The target is a viral tail assembly chaperone.

Target sequence: MAGVIDNVKAHFDSQEVKILDVPEWGDEEGPLKIYVKPLTLAESKRLYKMATNSDLEVMVNAIILKALDKDGKNLFTIADKPDFMHKADVGVISLVAADILGSIPSEDAEKF

Starting binder sequence: GDEEKEGIFEGILRTLRRQFDYWKREIERVRGDRRKFEEAIRRVERLLKQKIRNAYNFVERFLLPRNLDRVVDLYREFRRELERIRRQ

The two are predicted to dock like this:
Amino acid sequence: MAGVIDNVKAHFDSQEVKILDVPEWGDEEGPLKIYVKPLTLAESKRLYKMATNSDLEVMVNAIILKALDKDGKNLFTIADKPDFMHKADVGVISLVAADILGSIPSEDAEKF
Amino acid sequence: GDEEKEGIFEGILRTLRRQFDYWKREIERVRGDRRKFEEAIRRVERLLKQKIRNAYNFVERFLLPRNLDRVVDLYREFRRELERIRRQ
């Protein structure tokens, strides 16, 4: 007999994939499109554990772990981390990471 | 330190403006088709709201909360600009 946990999994699997346009990382054909699946609790835990030296490392870890191409393959690897840390625009990294991490419901949400 | 976080915040603002400029160009590309124009504006309104909420949450969580009002102000500036574009 199936348990209620199957309903939890079905809800998670039903969520839409986000598509992010990143003009700064694009080319002549247009902005880079980054595909992002919903964040799991395990991924969230891993991202924060991996950021042992700085809260800001979570940004790069989130991009490496979660940024996919249209075929669902990771766009980046751990080998790219030094380039993200030293040779990429922090504003672009921060906003891509913010979109991956998402927002928390609050009374401040009504300001928008 | 605080200086580093201010630098990141200024980068976020600059990038948000670039993202919005990109969206404005996409809207203008379809201005001649009334249905596509209205669809583009509605899409940008949705994307802007979501991106600003995510940026707001990121600033609150990782950066300096005293800058949160500046994120709200930027959102309002972008909303006013979209209204102007719609009415042209």

All structures and effects described here were computed from models of the binding interface, and none was measured.

## Variant 1: Tyr22Arg

Tyr22Arg, in the binder's first helix, was predicted to be neutral, so the starting design remained the running best. The tyrosine had rested against target Pro23 and Pro31. Arginine kept Pro23 and traded Pro31 for a salt bridge to target Glu24, apparently an even exchange.

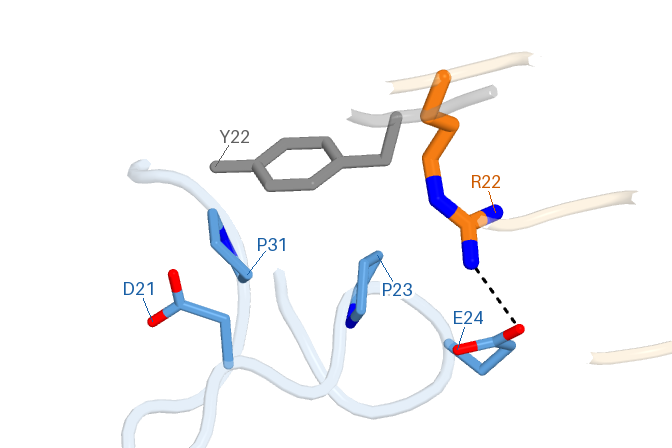
Tyr22Arg near target Pro23, Glu24 and Pro31, with the old side chain gray, the new one orange and target residues blue. The close-ups each come from a single predicted structure, whose polar contacts are dashed; the text counts only contacts that most of the models share.

## Variant 2: Asn54Tyr

With Asn54Tyr, in the second helix, computed binding went down sharply. The asparagine had nestled against target Ala98, Asp99 and Gly102, hydrogen bonding to Asp99 and the Ser103 backbone. Tyrosine kept the packing but lost those bonds, suggesting that the site suited a short polar side chain.

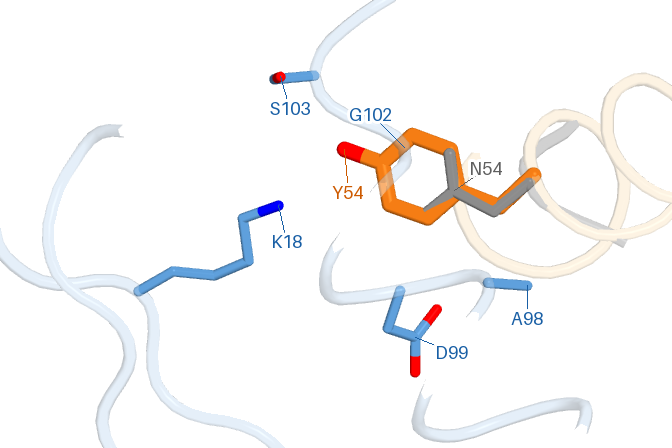
Asn54Tyr beside target Ala98, Asp99, Gly102 and Ser103.

## Variant 3: Ile12Val and Asn54Phe

Ile12Val with Asn54Phe made predicted affinity far lower, and the binder could not be placed reliably. Valine shortened a side chain that had touched target Ser94 and Leu95, while phenylalanine removed the hydrogen-bonding amide at position 54. Their separate costs were unresolved.

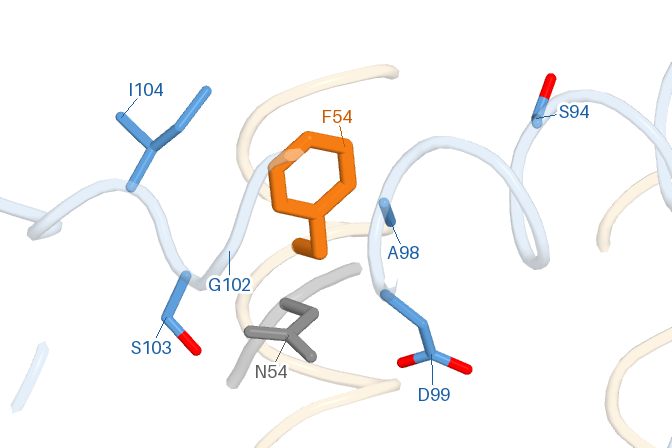
Asn54Phe among target Ala98, Asp99, Gly102 and Ser103.

## Variant 4: Asn54Gln

The Asn54Gln variant was predicted to bind much more weakly, with no dependable binding geometry. Glutamine carries the same amide on a side chain one carbon longer, so reach, as well as polarity, probably mattered beside target Asp99.

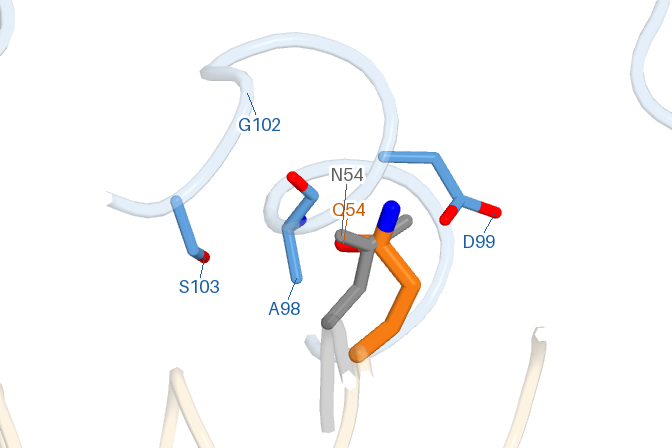
Asn54Gln near target Asp99, Gly102 and Ser103.

## Variant 5: Ile8Phe

Ile8Phe left computed binding about level and was not kept. In the first helix, isoleucine had only grazed target Val90 and Ser94, whereas the ring settled against target Leu56, Met59 and Val90. Binder Phe62 meanwhile lost target Leu101, which may have offset the added hydrophobic contact.

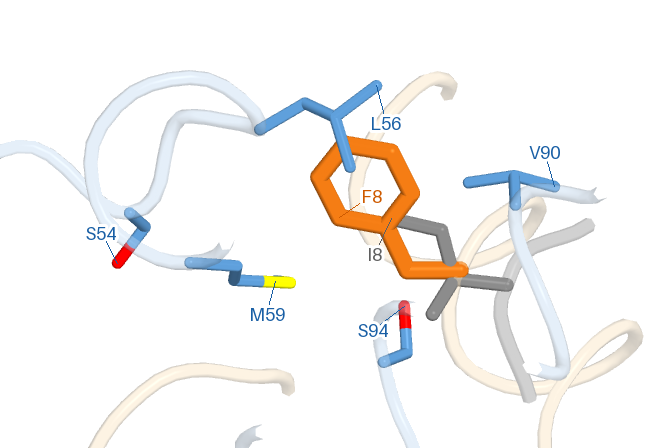
Ile8Phe near target Leu56, Met59, Val90 and Ser94.

## Variant 6: Arg53Leu

The modelled interaction got stronger with Arg53Leu, which became the running best. This second-helix arginine had hydrogen bonded to the backbone of target Ala109 and leaned on Phe112. Leucine made nonpolar contact with both. That packing seemed to outweigh losing the arginine's bond and the one from binder Lys49 to the Phe112 backbone.

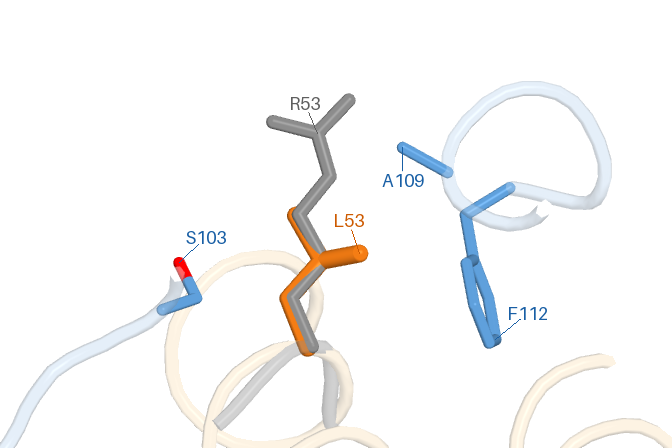
Arg53Leu beside target Ser103, Ala109 and Phe112.

## Variant 7: Tyr22Glu and Phe62Gln

Together, Tyr22Glu and Phe62Gln were predicted to be strongly deleterious. Glutamate lost the tyrosine's contacts with target Pro23 and Pro31. In the second helix, Phe62 had lain against target Ala51, Val58 and Leu101, but glutamine only brushed Tyr48, Asp55 and Leu56. Either loss of nonpolar packing could have contributed, as could binder Asn54 slipping from target Gly102 and Ser103.

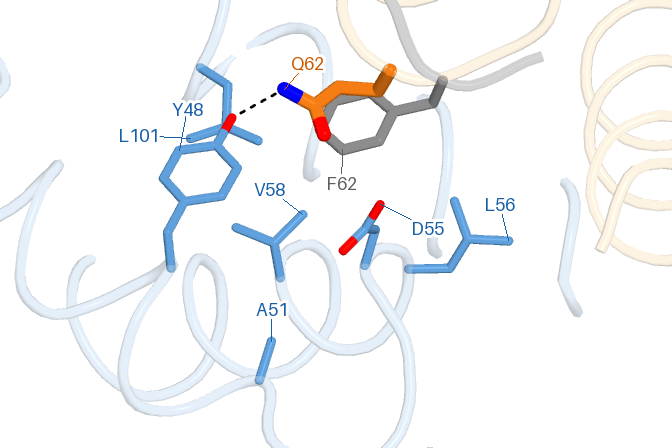
Phe62Gln among target Tyr48, Ala51, Val58 and Leu101.

## Variant 8: Phe58Val and Arg61Gln

Predicted affinity was lower with Phe58Val and Arg61Gln, both in the second helix. Phenylalanine had spanned target Met59, Ser94 and Ala98, while valine reached only Ala98. Glutamine replaced the arginine's packing against target Tyr48 with a hydrogen bond. Lost hydrophobic coverage was a plausible cause, though neither substitution was tried alone.

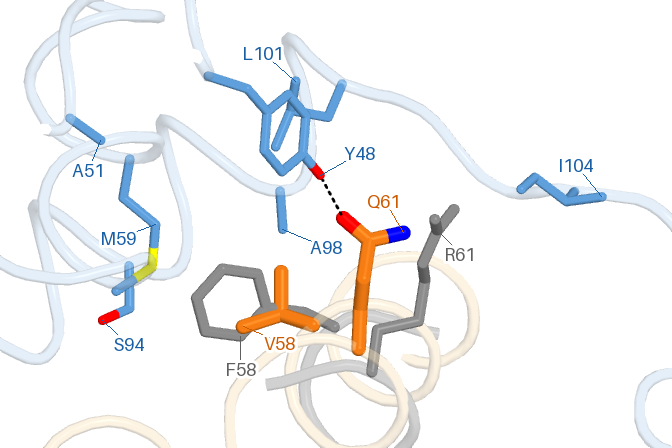
Phe58Val and Arg61Gln near target Tyr48, Met59, Ser94 and Ala98.

## Variant 9: Glu4Trp and Ala55Lys

Glu4Trp plus Ala55Lys sent computed binding far down and left the binder's position uncertain. Binder Glu4 had lightly touched target Leu56, and binder Ala55 had skimmed target Leu95 and Ala98. Either larger replacement might have crowded the interface.

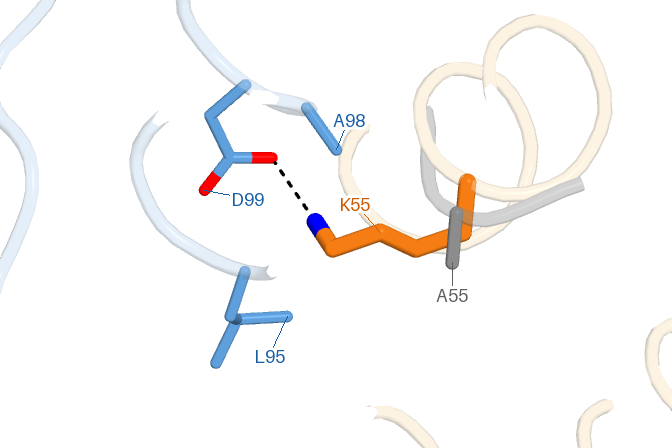
Ala55Lys near target Leu95, Ala98 and Asp99.

## Variant 10: Asn57Leu

Asn57Leu, in the second helix, left predicted affinity essentially unchanged and was not adopted. Both side chains touched target Ser103. Binder Gln19 gained a hydrogen bond to target Glu24, while binder Asn54 and Tyr56 lost theirs to the target's Ser103 backbone and Asp108, respectively. These shifts may have cancelled out.

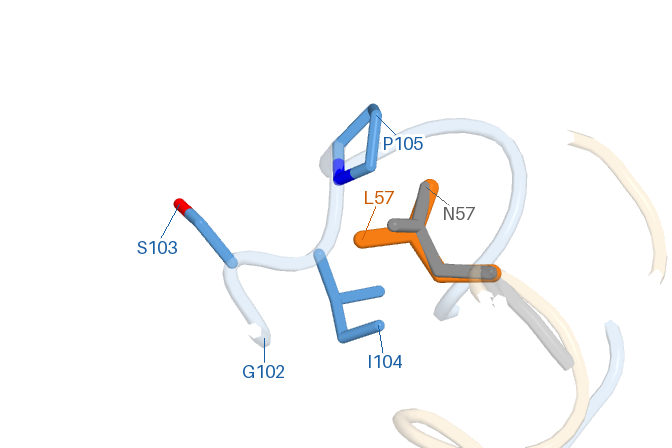
Asn57Leu beside target Gly102, Ser103 and Ile104.

## Variant 11: Phe58Tyr

Phe58Tyr made the modelled interaction weaker. Both rings contacted target Met59, Ser94 and Ala98, so the contacts did not explain the drop. The added hydroxyl may have been costly to bury in a largely nonpolar patch.

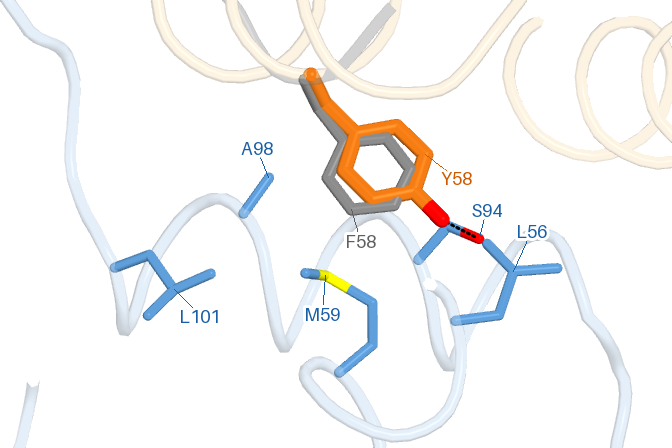
Phe58Tyr among target Met59, Ser94, Ala98 and Leu101.

## Variant 12: Gln19Glu and Asn54Phe

The variant carrying Gln19Glu and Asn54Phe was predicted to bind far more weakly. First-helix Gln19 had only grazed target Asp21 and Pro23, whereas glutamate pressed against Pro23 and Glu24, bringing like charges together. Phenylalanine reached target Ile104 but gave up the asparagine's hydrogen bonds to Asp99 and Ser103. Both changes looked unfavorable, and the result matched the earlier losses at position 54.

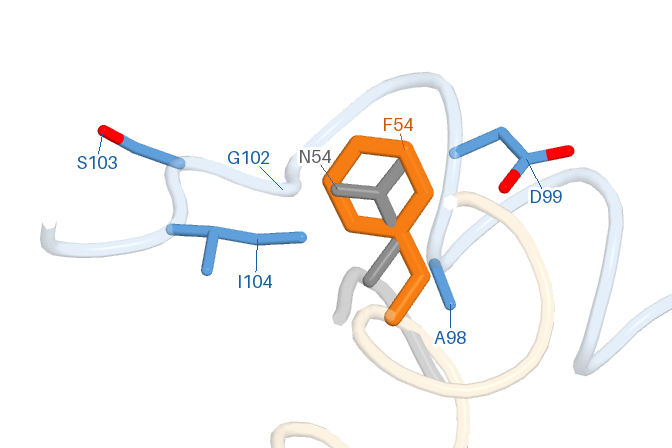
Asn54Phe near target Asp99, Gly102, Ser103 and Ile104.

## Variant 13: Glu28Ala and Leu53Met

Glu28Ala with Leu53Met was predicted to be neutral, and the running best stood. Binder position 28 had no lasting target contact in either form. Methionine let go of target Ala109 but kept Phe112, suggesting that another hydrophobic side chain could serve at position 53.

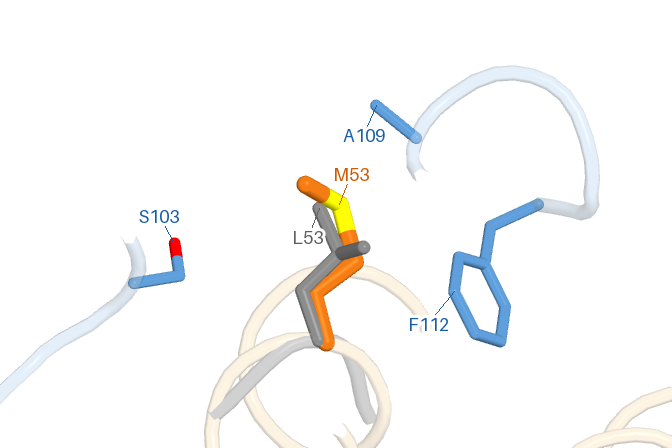
Leu53Met beside target Ala109 and Phe112.

## Variant 14: Asp2Glu

Computed binding went up with Asp2Glu, which joined Arg53Leu in the running best. Neither acidic side chain, at the start of the first helix, held contact with the target. Binder Gln19 gained packing and a hydrogen bond with target Glu24, but this had also happened in the neutral Asn57Leu variant, so the gain had no clear explanation.

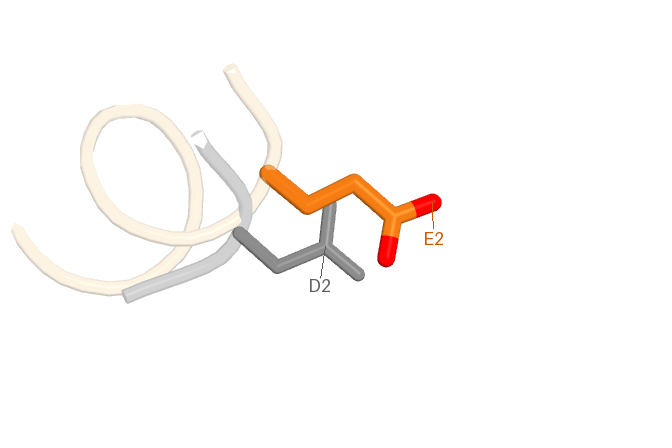
Asp2Glu, with no target residue close enough to be drawn.

## Variant 15: Leu53Asp and Phe58Trp

Leu53Asp and Phe58Trp together made the modelled interaction much weaker. Aspartate scarcely reached target Ala109 and Phe112, where leucine had packed. Tryptophan kept the phenylalanine's contacts with target Met59, Ala98 and Leu101, although binder Phe62 lost Leu101. A charge in place of a hydrophobic contact, an oversized ring, or both could have been responsible.

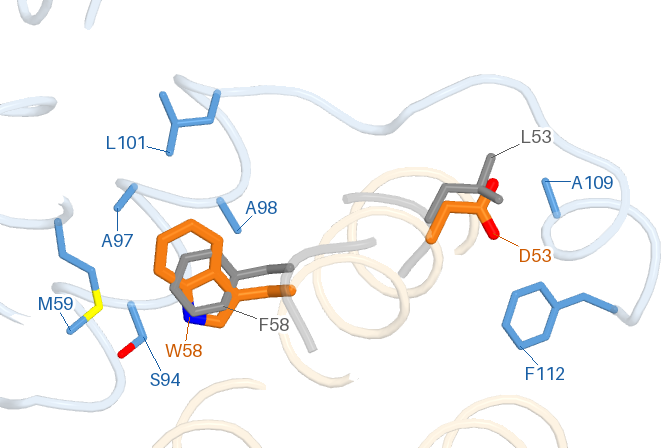
Leu53Asp and Phe58Trp near target Met59, Ala98, Leu101, Ala109 and Phe112.

## Variant 16: Arg14Asn and Leu16Met

Arg14Asn and Leu16Met, both in the first helix, lowered predicted affinity. Asparagine lost the arginine's light contact with target Asp89, while methionine touched target Leu95 as leucine had. Binder Arg18 and Gln19 also lost contacts with the target's Pro23–Glu24 loop, hinting that the helix sat less well.

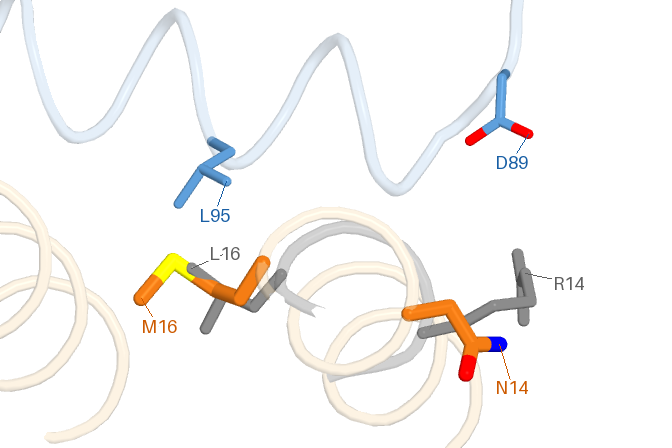
Arg14Asn and Leu16Met near target Asp89 and Leu95.

## Variant 17: Gly11Ala and Ile52His

Gly11Ala with Ile52His was predicted to be beneficial, and both entered the running best. Glycine had grazed target Gly91, and alanine also brushed Val90. Histidine, like isoleucine, lay against target Phe112, and binder Leu53 gained contact with target Ser103. Alanine may have steadied the first helix, or the histidine ring may have suited Phe112, but neither substitution was tested alone.

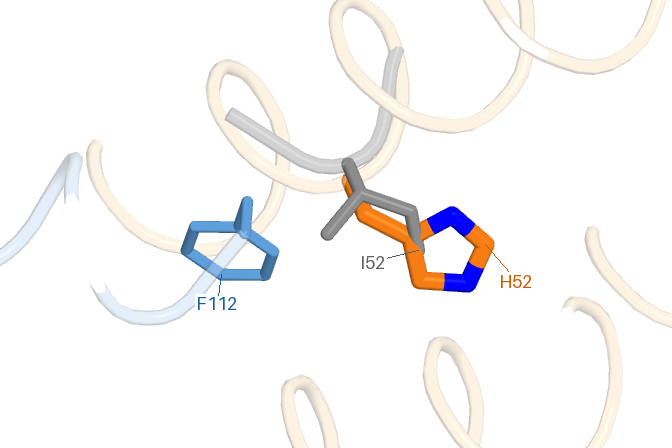
Ile52His beside target Phe112.

## The final design

The best design overall carried Asp2Glu, Gly11Ala, Ile52His and Arg53Leu. It was predicted to bind much more tightly than the starting design, with a confidently modelled interface.

Final binder sequence: GEEEKEGIFEAILRTLRRQFDYWKREIERVRGDRRKFEEAIRRVERLLKQKHLNAYNFVERFLLPRNLDRVVDLYREFRRELERIRRQ

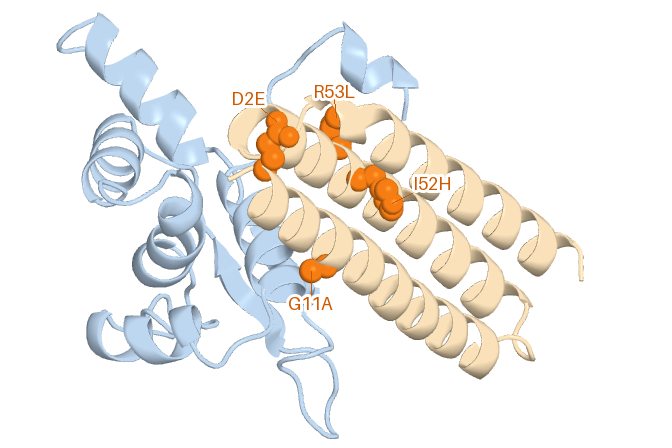
The final complex, with the target pale blue, the binder pale orange and side chains that differ from the start as orange spheres.

## What the predictions favored

The predictions favored asparagine at binder position 54, hydrogen bonded to target Asp99 and Ser103. Every variant that put a longer or aromatic side chain there had far lower predicted affinity. They also favored phenylalanine at 58, against target Met59 and Ala98, and a hydrophobic residue such as leucine at 53. That leucine joined binder Lys49, His52, Tyr56, Val72 and Tyr75 around target Phe112.

Binder Ile12, Thr15 and Leu16 covered target Leu95, and binder Phe62 met target Tyr48 and Leu101, all sites that appeared to suit nonpolar contact. Binder Lys51 paired with target Asp99, and binder Arg18 with target Glu24 and Asp89, though neither was varied. Binder positions 8, 22 and 57 tolerated phenylalanine, arginine and leucine, respectively, without predicted gain.

The clearest things to avoid were replacing Asn54 and adding a hydroxyl at 58. Evidence from paired substitutions also argued, less firmly, against acidic residues at 19, 22 or 53, valine or tryptophan at 58, glutamine at 62, and large side chains at 4 or 55.